A nanobody against a MaoC-like domain-containing protein

The surface covered by this nanobody, on a MaoC-like domain-containing protein from Hyphomicrobiales, has two parts. One is a helical patch of aliphatic side chains bordered by aspartates and an arginine. The other is the end of a strand and the loop that follows it. All structures and binding outcomes described here are computational estimates, and none has been measured.

Target sequence: MSGEIKIGDKLPETVIGPFDAEALARYAEVSGDDNPLHLDDALAARIGLAAPPVHGMKLLAAFEPMLKGWRKDLRLVGLSAKFIQPILRGETVTLSGRVLRASDDEVFVRLFAHGAARTPGVIGEATLRRGTRS

Starting nanobody: QVQLQESGGGLVQAGGSLRLSCAASGITSSNNVMAWYRQTPGKQRERIAIIFPEGYSTYVDSVKGRFTISRDDAKNTMYLQMNSLIPEDTAVYYCNLIRVDKKGLDDFWGRGTQVTVSS

Predicted structure:
Amino acid sequence: MSGEIKIGDKLPETVIGPFDAEALARYAEVSGDDNPLHLDDALAARIGLAAPPVHGMKLLAAFEPMLKGWRKDLRLVGLSAKFIQPILRGETVTLSGRVLRASDDEVFVRLFAHGAARTPGVIGEATLRRGTRS
Amino acid sequence: QVQLQESGGGLVQAGGSLRLSCAASGITSSNNVMAWYRQTPGKQRERIAIIFPEGYSTYVDSVKGRFTISRDDAKNTMYLQMNSLIPEDTAVYYCNLIRVDKKGLDDFWGRGTQVTVSS
């Protein structure tokens, strides 16, 4: 009875970060993405950014805990994103989403990550399925 | 050795479109930041668009909505689609690549391509 999901339903917003330099350095070590773009203030300044940008894949991965917190009865089976503009170290990140399609066994959602800018830095899509019954 | 070669410049009437290309050779990774700059006589080069390895892009206000930067890492080529051109867009356009590794930063520049927008 409870748990019906409808087209247009908004997912609860989740706030993450802000991320500091140590957080980005740890992500670089664990992920293997040690591109100095995310770590070097002088490089960021040289290319016109106020701070190094947060790794795009770190932001994409953050949608998974948000989705688990929304519906524990759904299993994430697909997750993709388009990276639009940088979200910078030190920015508070707001994750949000809405249901685009829902059927008996599948839910498709549109996801957003916003930093300080009005337009999203990341636009994502996720496909979820109800848990397997045994 | 990294080399950059621009193409696609030329003469175009106001309101028209051009697509610039920047082919990079000597590149072994896609972790580079690439940008388009332009320069009018007597002025410093102005960075107008940047594209990041992940696909993020940024633009100066004067070109937002009219220009689109893109990259094709399989071809090591960056593009600038320029629409709704105005005479103020007349400039030499330069391709820039910033290669970043643990040893430091290297800048690479193309020779430039002239864009002339007639009124």

Residues are numbered sequentially along each chain, not by an antibody scheme. At the start, the binder's CDR2 spans both parts: F52 rests on target L37, I47, L49 and P86, while Y56 and S57 follow the strand and loop. In CDR3, V100 and L105 meet target L43, and D107 forms a salt bridge with target R46. Each mutant is made from the running best, initially this starting design, and compared with it.

The first mutant carries G55D and Y56R in CDR2, and the modelled interface deteriorates sharply. Binder G55 only grazes target F83, but Y56 covers target G56 and the stretch from F83 to P86. The mutant cannot be placed reliably, so its contacts are unknown. Charges may suit this uncharged surface poorly, although neither substitution is tested alone.

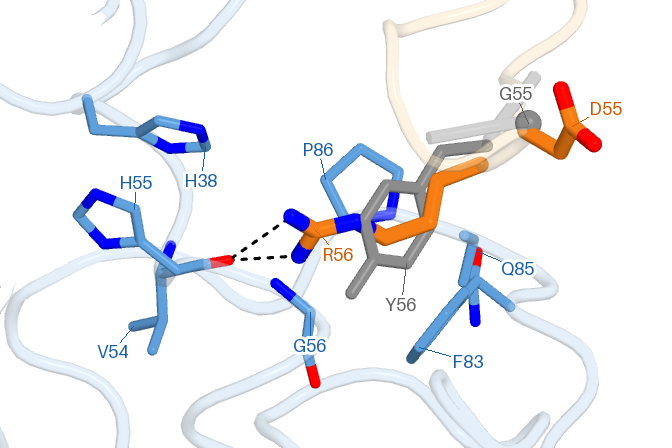
G55D and Y56R near target G56, F83, Q85 and P86, with old side chains in gray, new ones in orange and target residues in blue. These views use one predicted model apiece and draw its polar contacts as dashes; some don't hold up in repeat predictions, and the text doesn't count them.

With L105F in CDR3, the modelled interface improves greatly. The leucine lies against target L43 and R46, and the phenylalanine keeps both while reaching A42. Binder Y37 and R47 also gain hydrogen bonds to target R46, though R47 brings a like charge close to it and binder K102 loses its salt bridge with target D34. The broader ring probably covers the helix more fully. This mutant becomes the running best.

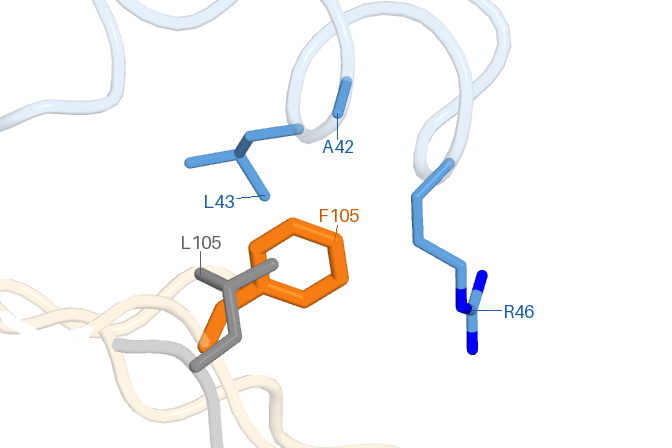
L105F beside target A42, L43 and R46.

Combining V33A in CDR1 with N96R in CDR3 causes a large deterioration. The alanine still touches target L37, as the valine does. At binder position 96, however, a neutral residue at the fringe of target R46 becomes a nearby positive charge, and the hydrogen bonds from binder Y37 and R47 to that arginine disappear. Repulsion is a plausible cause, but the smaller side chain at 33 may contribute.

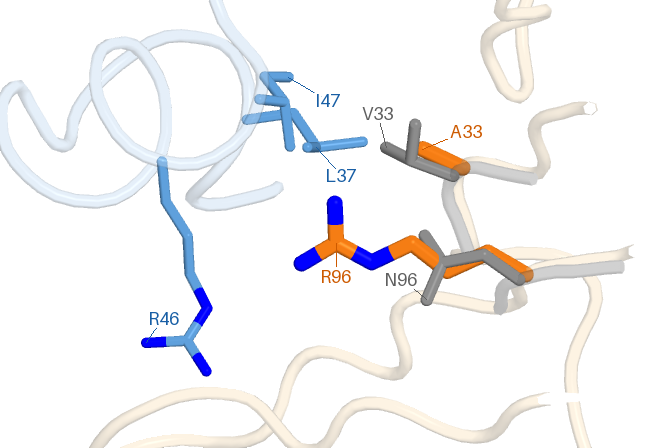
V33A and N96R with target L37, R46 and I47.

The CDR3 substitutions I98D and D101T make the modelled interface deteriorate severely. In the running best, binder I98 leans on target R46 and D101 just brushes target P36. An aspartate might be expected to pair with the arginine, yet no dependable binding arrangement emerges. The cost may lie in replacing a nonpolar contact with a group that prefers water, though D101T cannot be excluded.

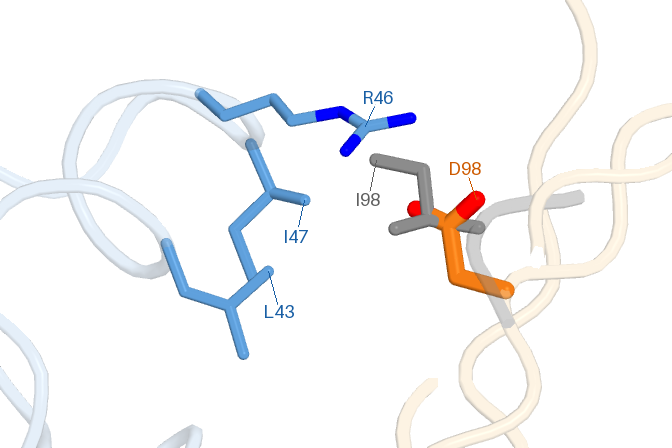
I98D with target L43, R46 and I47.

When E54D in CDR2 accompanies I98Y, the modelled interface deteriorates. Binder E54 sits near the like charge of target D33 and hydrogen-bonds to the backbone of target G56. The mutant docks differently, with D54 forming a salt bridge to target R46 and residue 98 moving from that arginine to target L37 and H38. The new salt bridge thus belongs to another arrangement, one that is less favorable overall.

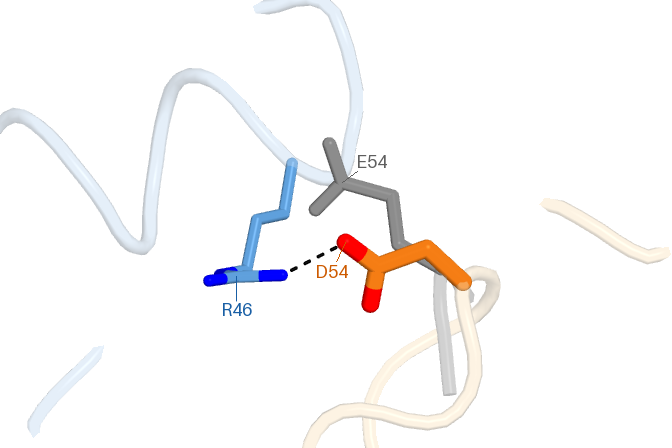
E54D and target R46, with the previous binder superimposed on the new pose.

A mutant bearing Y56P and F105M also shows a deterioration. The proline retains target F83, Q85 and P86 but gives up the tyrosine's contacts with G56 and I84. The methionine exchanges target A42 for I47, and binder Y37 and R47 lose their hydrogen bonds to target R46. Two aromatic rings are removed at once, so their effects cannot be separated.

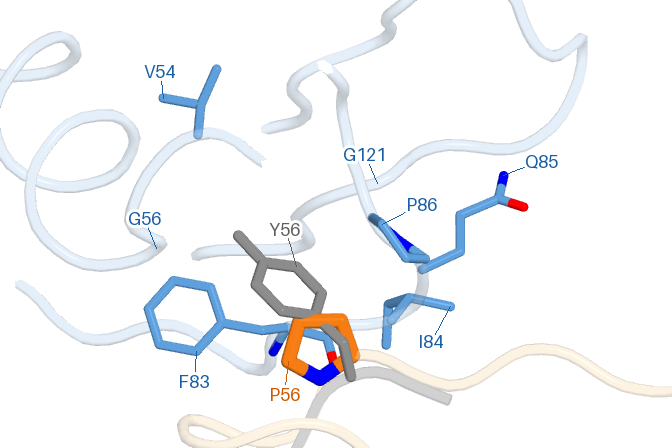
Y56P against target G56 and F83 through P86.

V33D alone brings a steep deterioration of the modelled interface. The binder's valine contacts target L37, whereas the aspartate mutant has no reliable placement. A carboxylate facing a leucine would shed water without finding a polar partner, which probably explains the result.

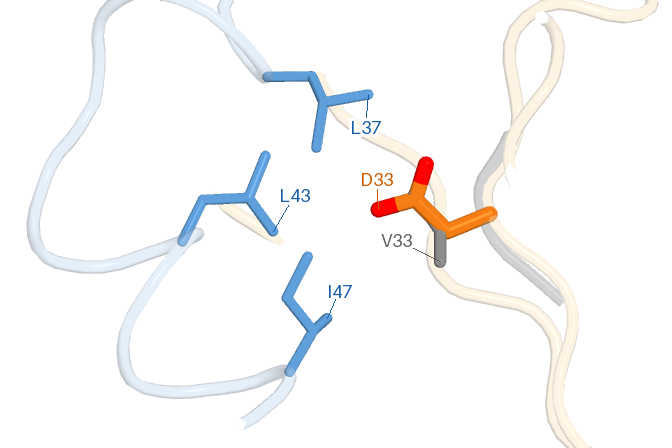
V33D near target L37, L43 and I47, with the mutant superimposed on the earlier design's pose.

With Y56A and G104P together, the modelled interface improves. The alanine covers less than the tyrosine, but it stays against target F83, Q85 and P86 and adds a hydrogen bond between its backbone and that of F83. Proline at 56, lacking an amide hydrogen, could not donate such a bond. Binder residue 104 has no lasting target contact in either form, though proline there may stiffen CDR3, and neighboring F105 now reaches target P36 and makes a backbone hydrogen bond with R46. Some contacts are lost, including that of binder Y37 with target R46. Either substitution may be responsible for the gain, and both pass into the running best.

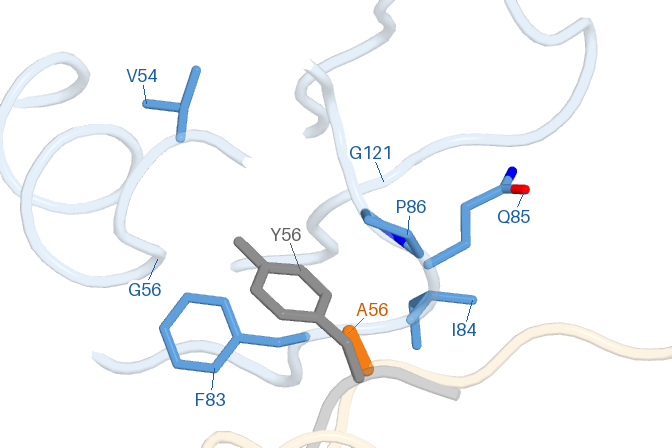
Y56A against target G56 and F83 through P86.

Pairing P53S in CDR2 with F105M makes the modelled interface deteriorate greatly. Binder P53 rests on target L37, a contact the serine does not maintain. F105 by now touches target P36, D40 and L43, of which methionine keeps only L43, and binder E54 loses its hydrogen bond to target G56. Packing thins in both loops, which may account for the size of the effect.

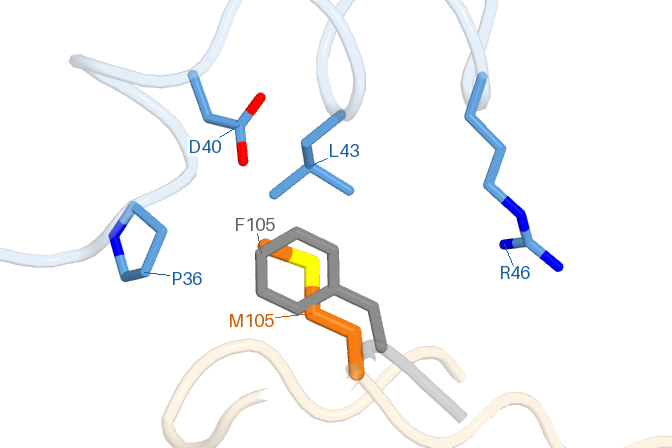
F105M among target P36, D40, L43 and R46.

The single substitution S57V leads to a deterioration. Serine and valine at this CDR2 position make the same main-chain hydrogen bond with target I84, so the contacts do not explain the difference.

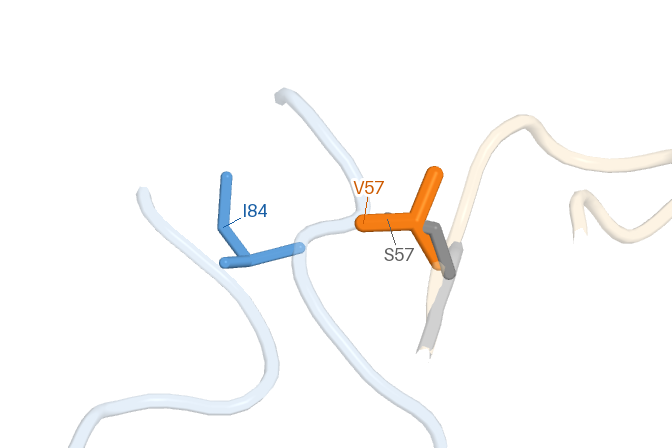
S57V beside target I84.

S57Q combined with F105H likewise makes the modelled interface deteriorate. The glutamine preserves the main-chain bond to target I84. The histidine keeps target P36, L43 and the backbone hydrogen bond with R46, but no longer touches D40. A smaller, more polar ring may cover this patch less well, although the loss of the binder's serine could matter as much.

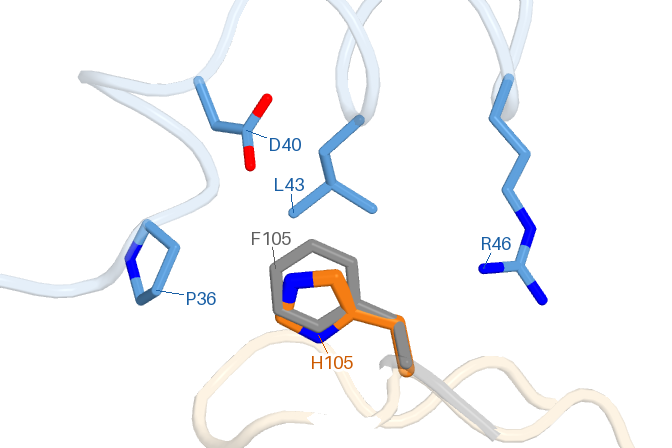
F105H among target P36, D40, L43 and R46.

On restoring the original leucine with F105L, the modelled interface deteriorates. The leucine holds only target L43, giving up P36, D40 and the backbone hydrogen bond with R46. Phenylalanine is thus preferred to leucine in two different backgrounds, most likely because its flat ring spans more of the helical patch.

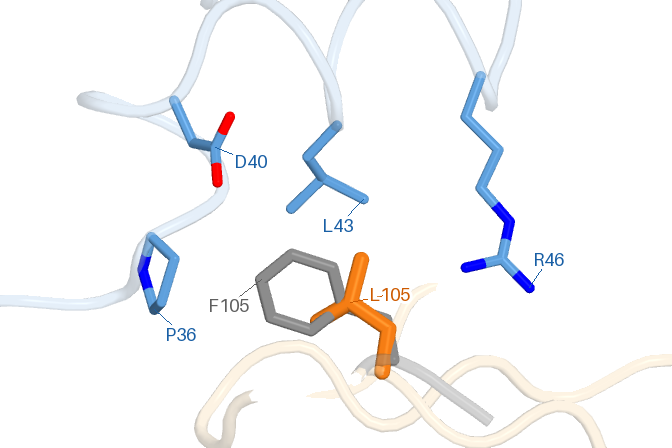
F105L among target P36, D40, L43 and R46.

I98H and K103L, both in CDR3, produce a large deterioration. Binder I98 here lies loosely against target L43, R46 and I47, and the histidine settles on I47. Binder K103 forms a salt bridge with target D40, whereas the leucine finds no stable partner. Packing is also lost between binder R47 and target I47, and between binder A56 and target P86. The missing charge pair and a polar ring in nonpolar surroundings are both possible causes.

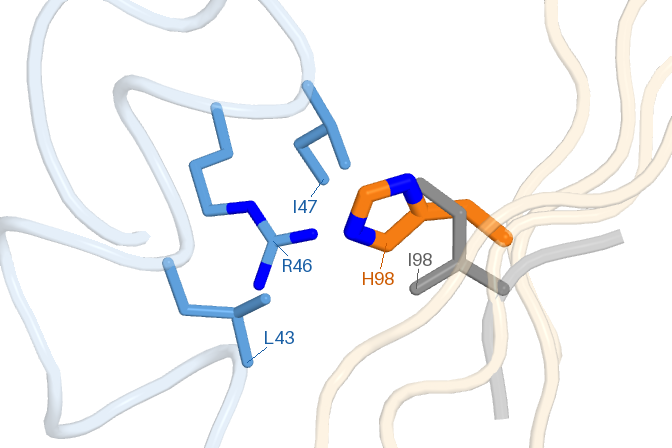
I98H with target L43, R46 and I47.

With S29I in CDR1, the modelled interface improves. Neither serine nor isoleucine makes persistent contact with the target, so the effect appears indirect, perhaps through the shape of the loop. New hydrogen bonds involving backbone atoms link binder N31 to target N35 and binder E54 to target M57. Binder V100 also reaches target L37, while binder R47 loses its packing against target I47. S29I joins the running best.

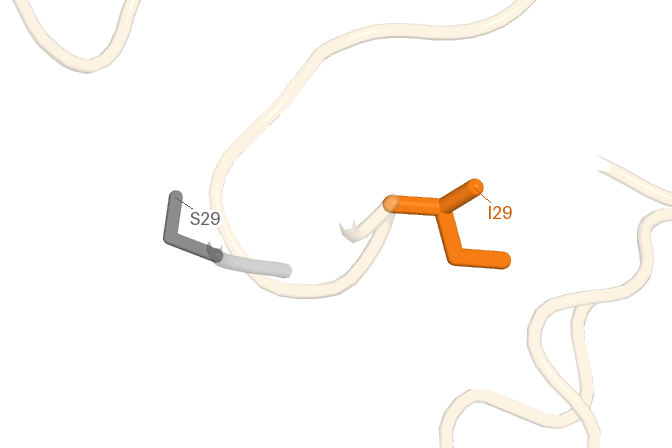
S29I, with the previous binder superimposed on the new pose and no target residue near enough to be drawn.

F105Y leaves the modelled interface essentially unchanged. Both rings lie on target P36 and L43. The tyrosine hydrogen-bonds to target D40 in place of the backbone bond with R46, and binder V100 slips off target L37. Gains and losses seem to cancel, and the running best keeps phenylalanine.

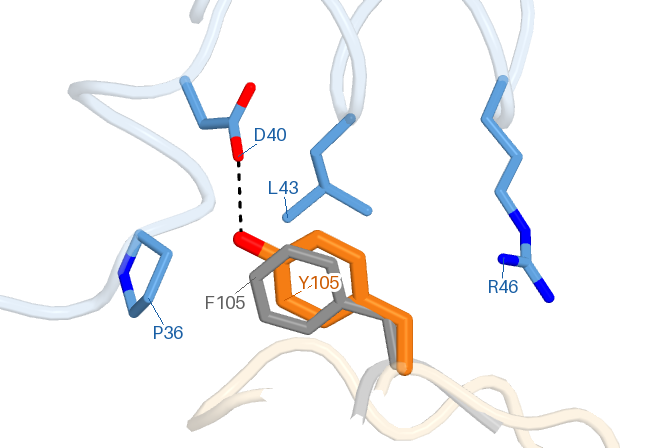
F105Y among target P36, D40, L43 and R46.

When E54L and T58I are made together in CDR2, the modelled interface improves. The glutamate hydrogen-bonds to the backbone of target G56 and M57, but at the price of lying near target D33. Leucine gives up those bonds, removes the like charge and fits against target G56, M57 and F83. At binder position 58, isoleucine takes over the threonine's contact with target P86. Relief of repulsion and better nonpolar packing are both plausible, though the share of each substitution is unknown. Both are carried forward.

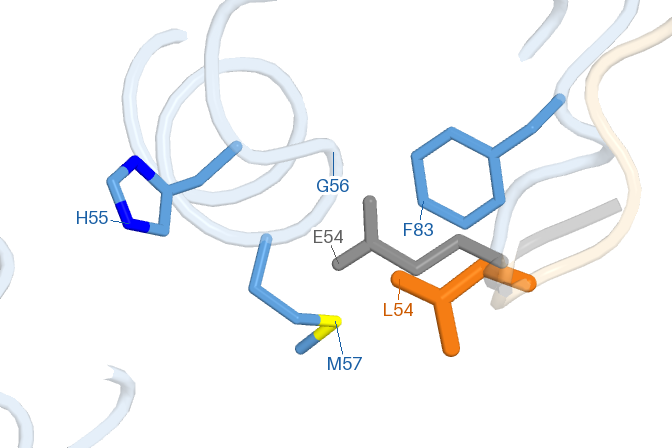
E54L beside target H55, G56, M57 and F83.

The conservative CDR3 substitution K102R makes no appreciable difference to the modelled interface. Lysine and arginine each only skim target P36, as might be expected for like-charged residues at the rim. The lysine is retained.

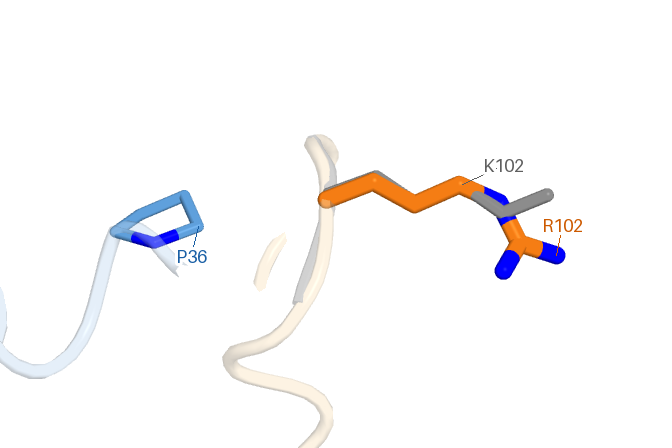
K102R near target P36.

The best design overall carries S29I, E54L, Y56A, T58I, G104P and L105F. Its interface is predicted with confidence and is greatly improved over that of the starting nanobody.

Final sequence: QVQLQESGGGLVQAGGSLRLSCAASGITISNNVMAWYRQTPGKQRERIAIIFPLGASIYVDSVKGRFTISRDDAKNTMYLQMNSLIPEDTAVYYCNLIRVDKKPFDDFWGRGTQVTVSS

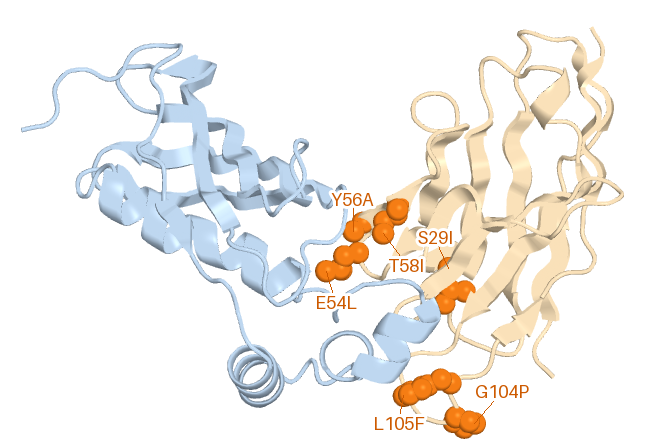
The whole final complex, with the target in pale blue, the binder in pale orange and the side chains that differ from the start as orange spheres.

Against this target, the predictions favor nonpolar coverage supported by backbone hydrogen bonds. On the helical patch, binder V33, F52, P53 and V100 gather around target L37, and position 105 does best with phenylalanine or tyrosine over target P36 and L43. Binder D107 supplies the countercharge to target R46, while framework R47 hydrogen-bonds to the backbone of target I47.

Along the strand and loop, the favored CDR2 pairs its backbone with target F83 and I84, using alanine at 56 and serine at 57. Aliphatic residues flank this pair, with L54 against target M57 and F83 and I58 against target P86. Away from direct contact, the predictions favor isoleucine at binder position 29, and proline at 104 in the company of A56.

The predictions argue most directly against aspartate at binder position 33, valine at 57 and leucine at 105. Evidence from paired substitutions is less certain, but it also discourages charges at 55 and 56, a positive residue at 96 beside target R46, and replacement of binder P53, I98 or K103.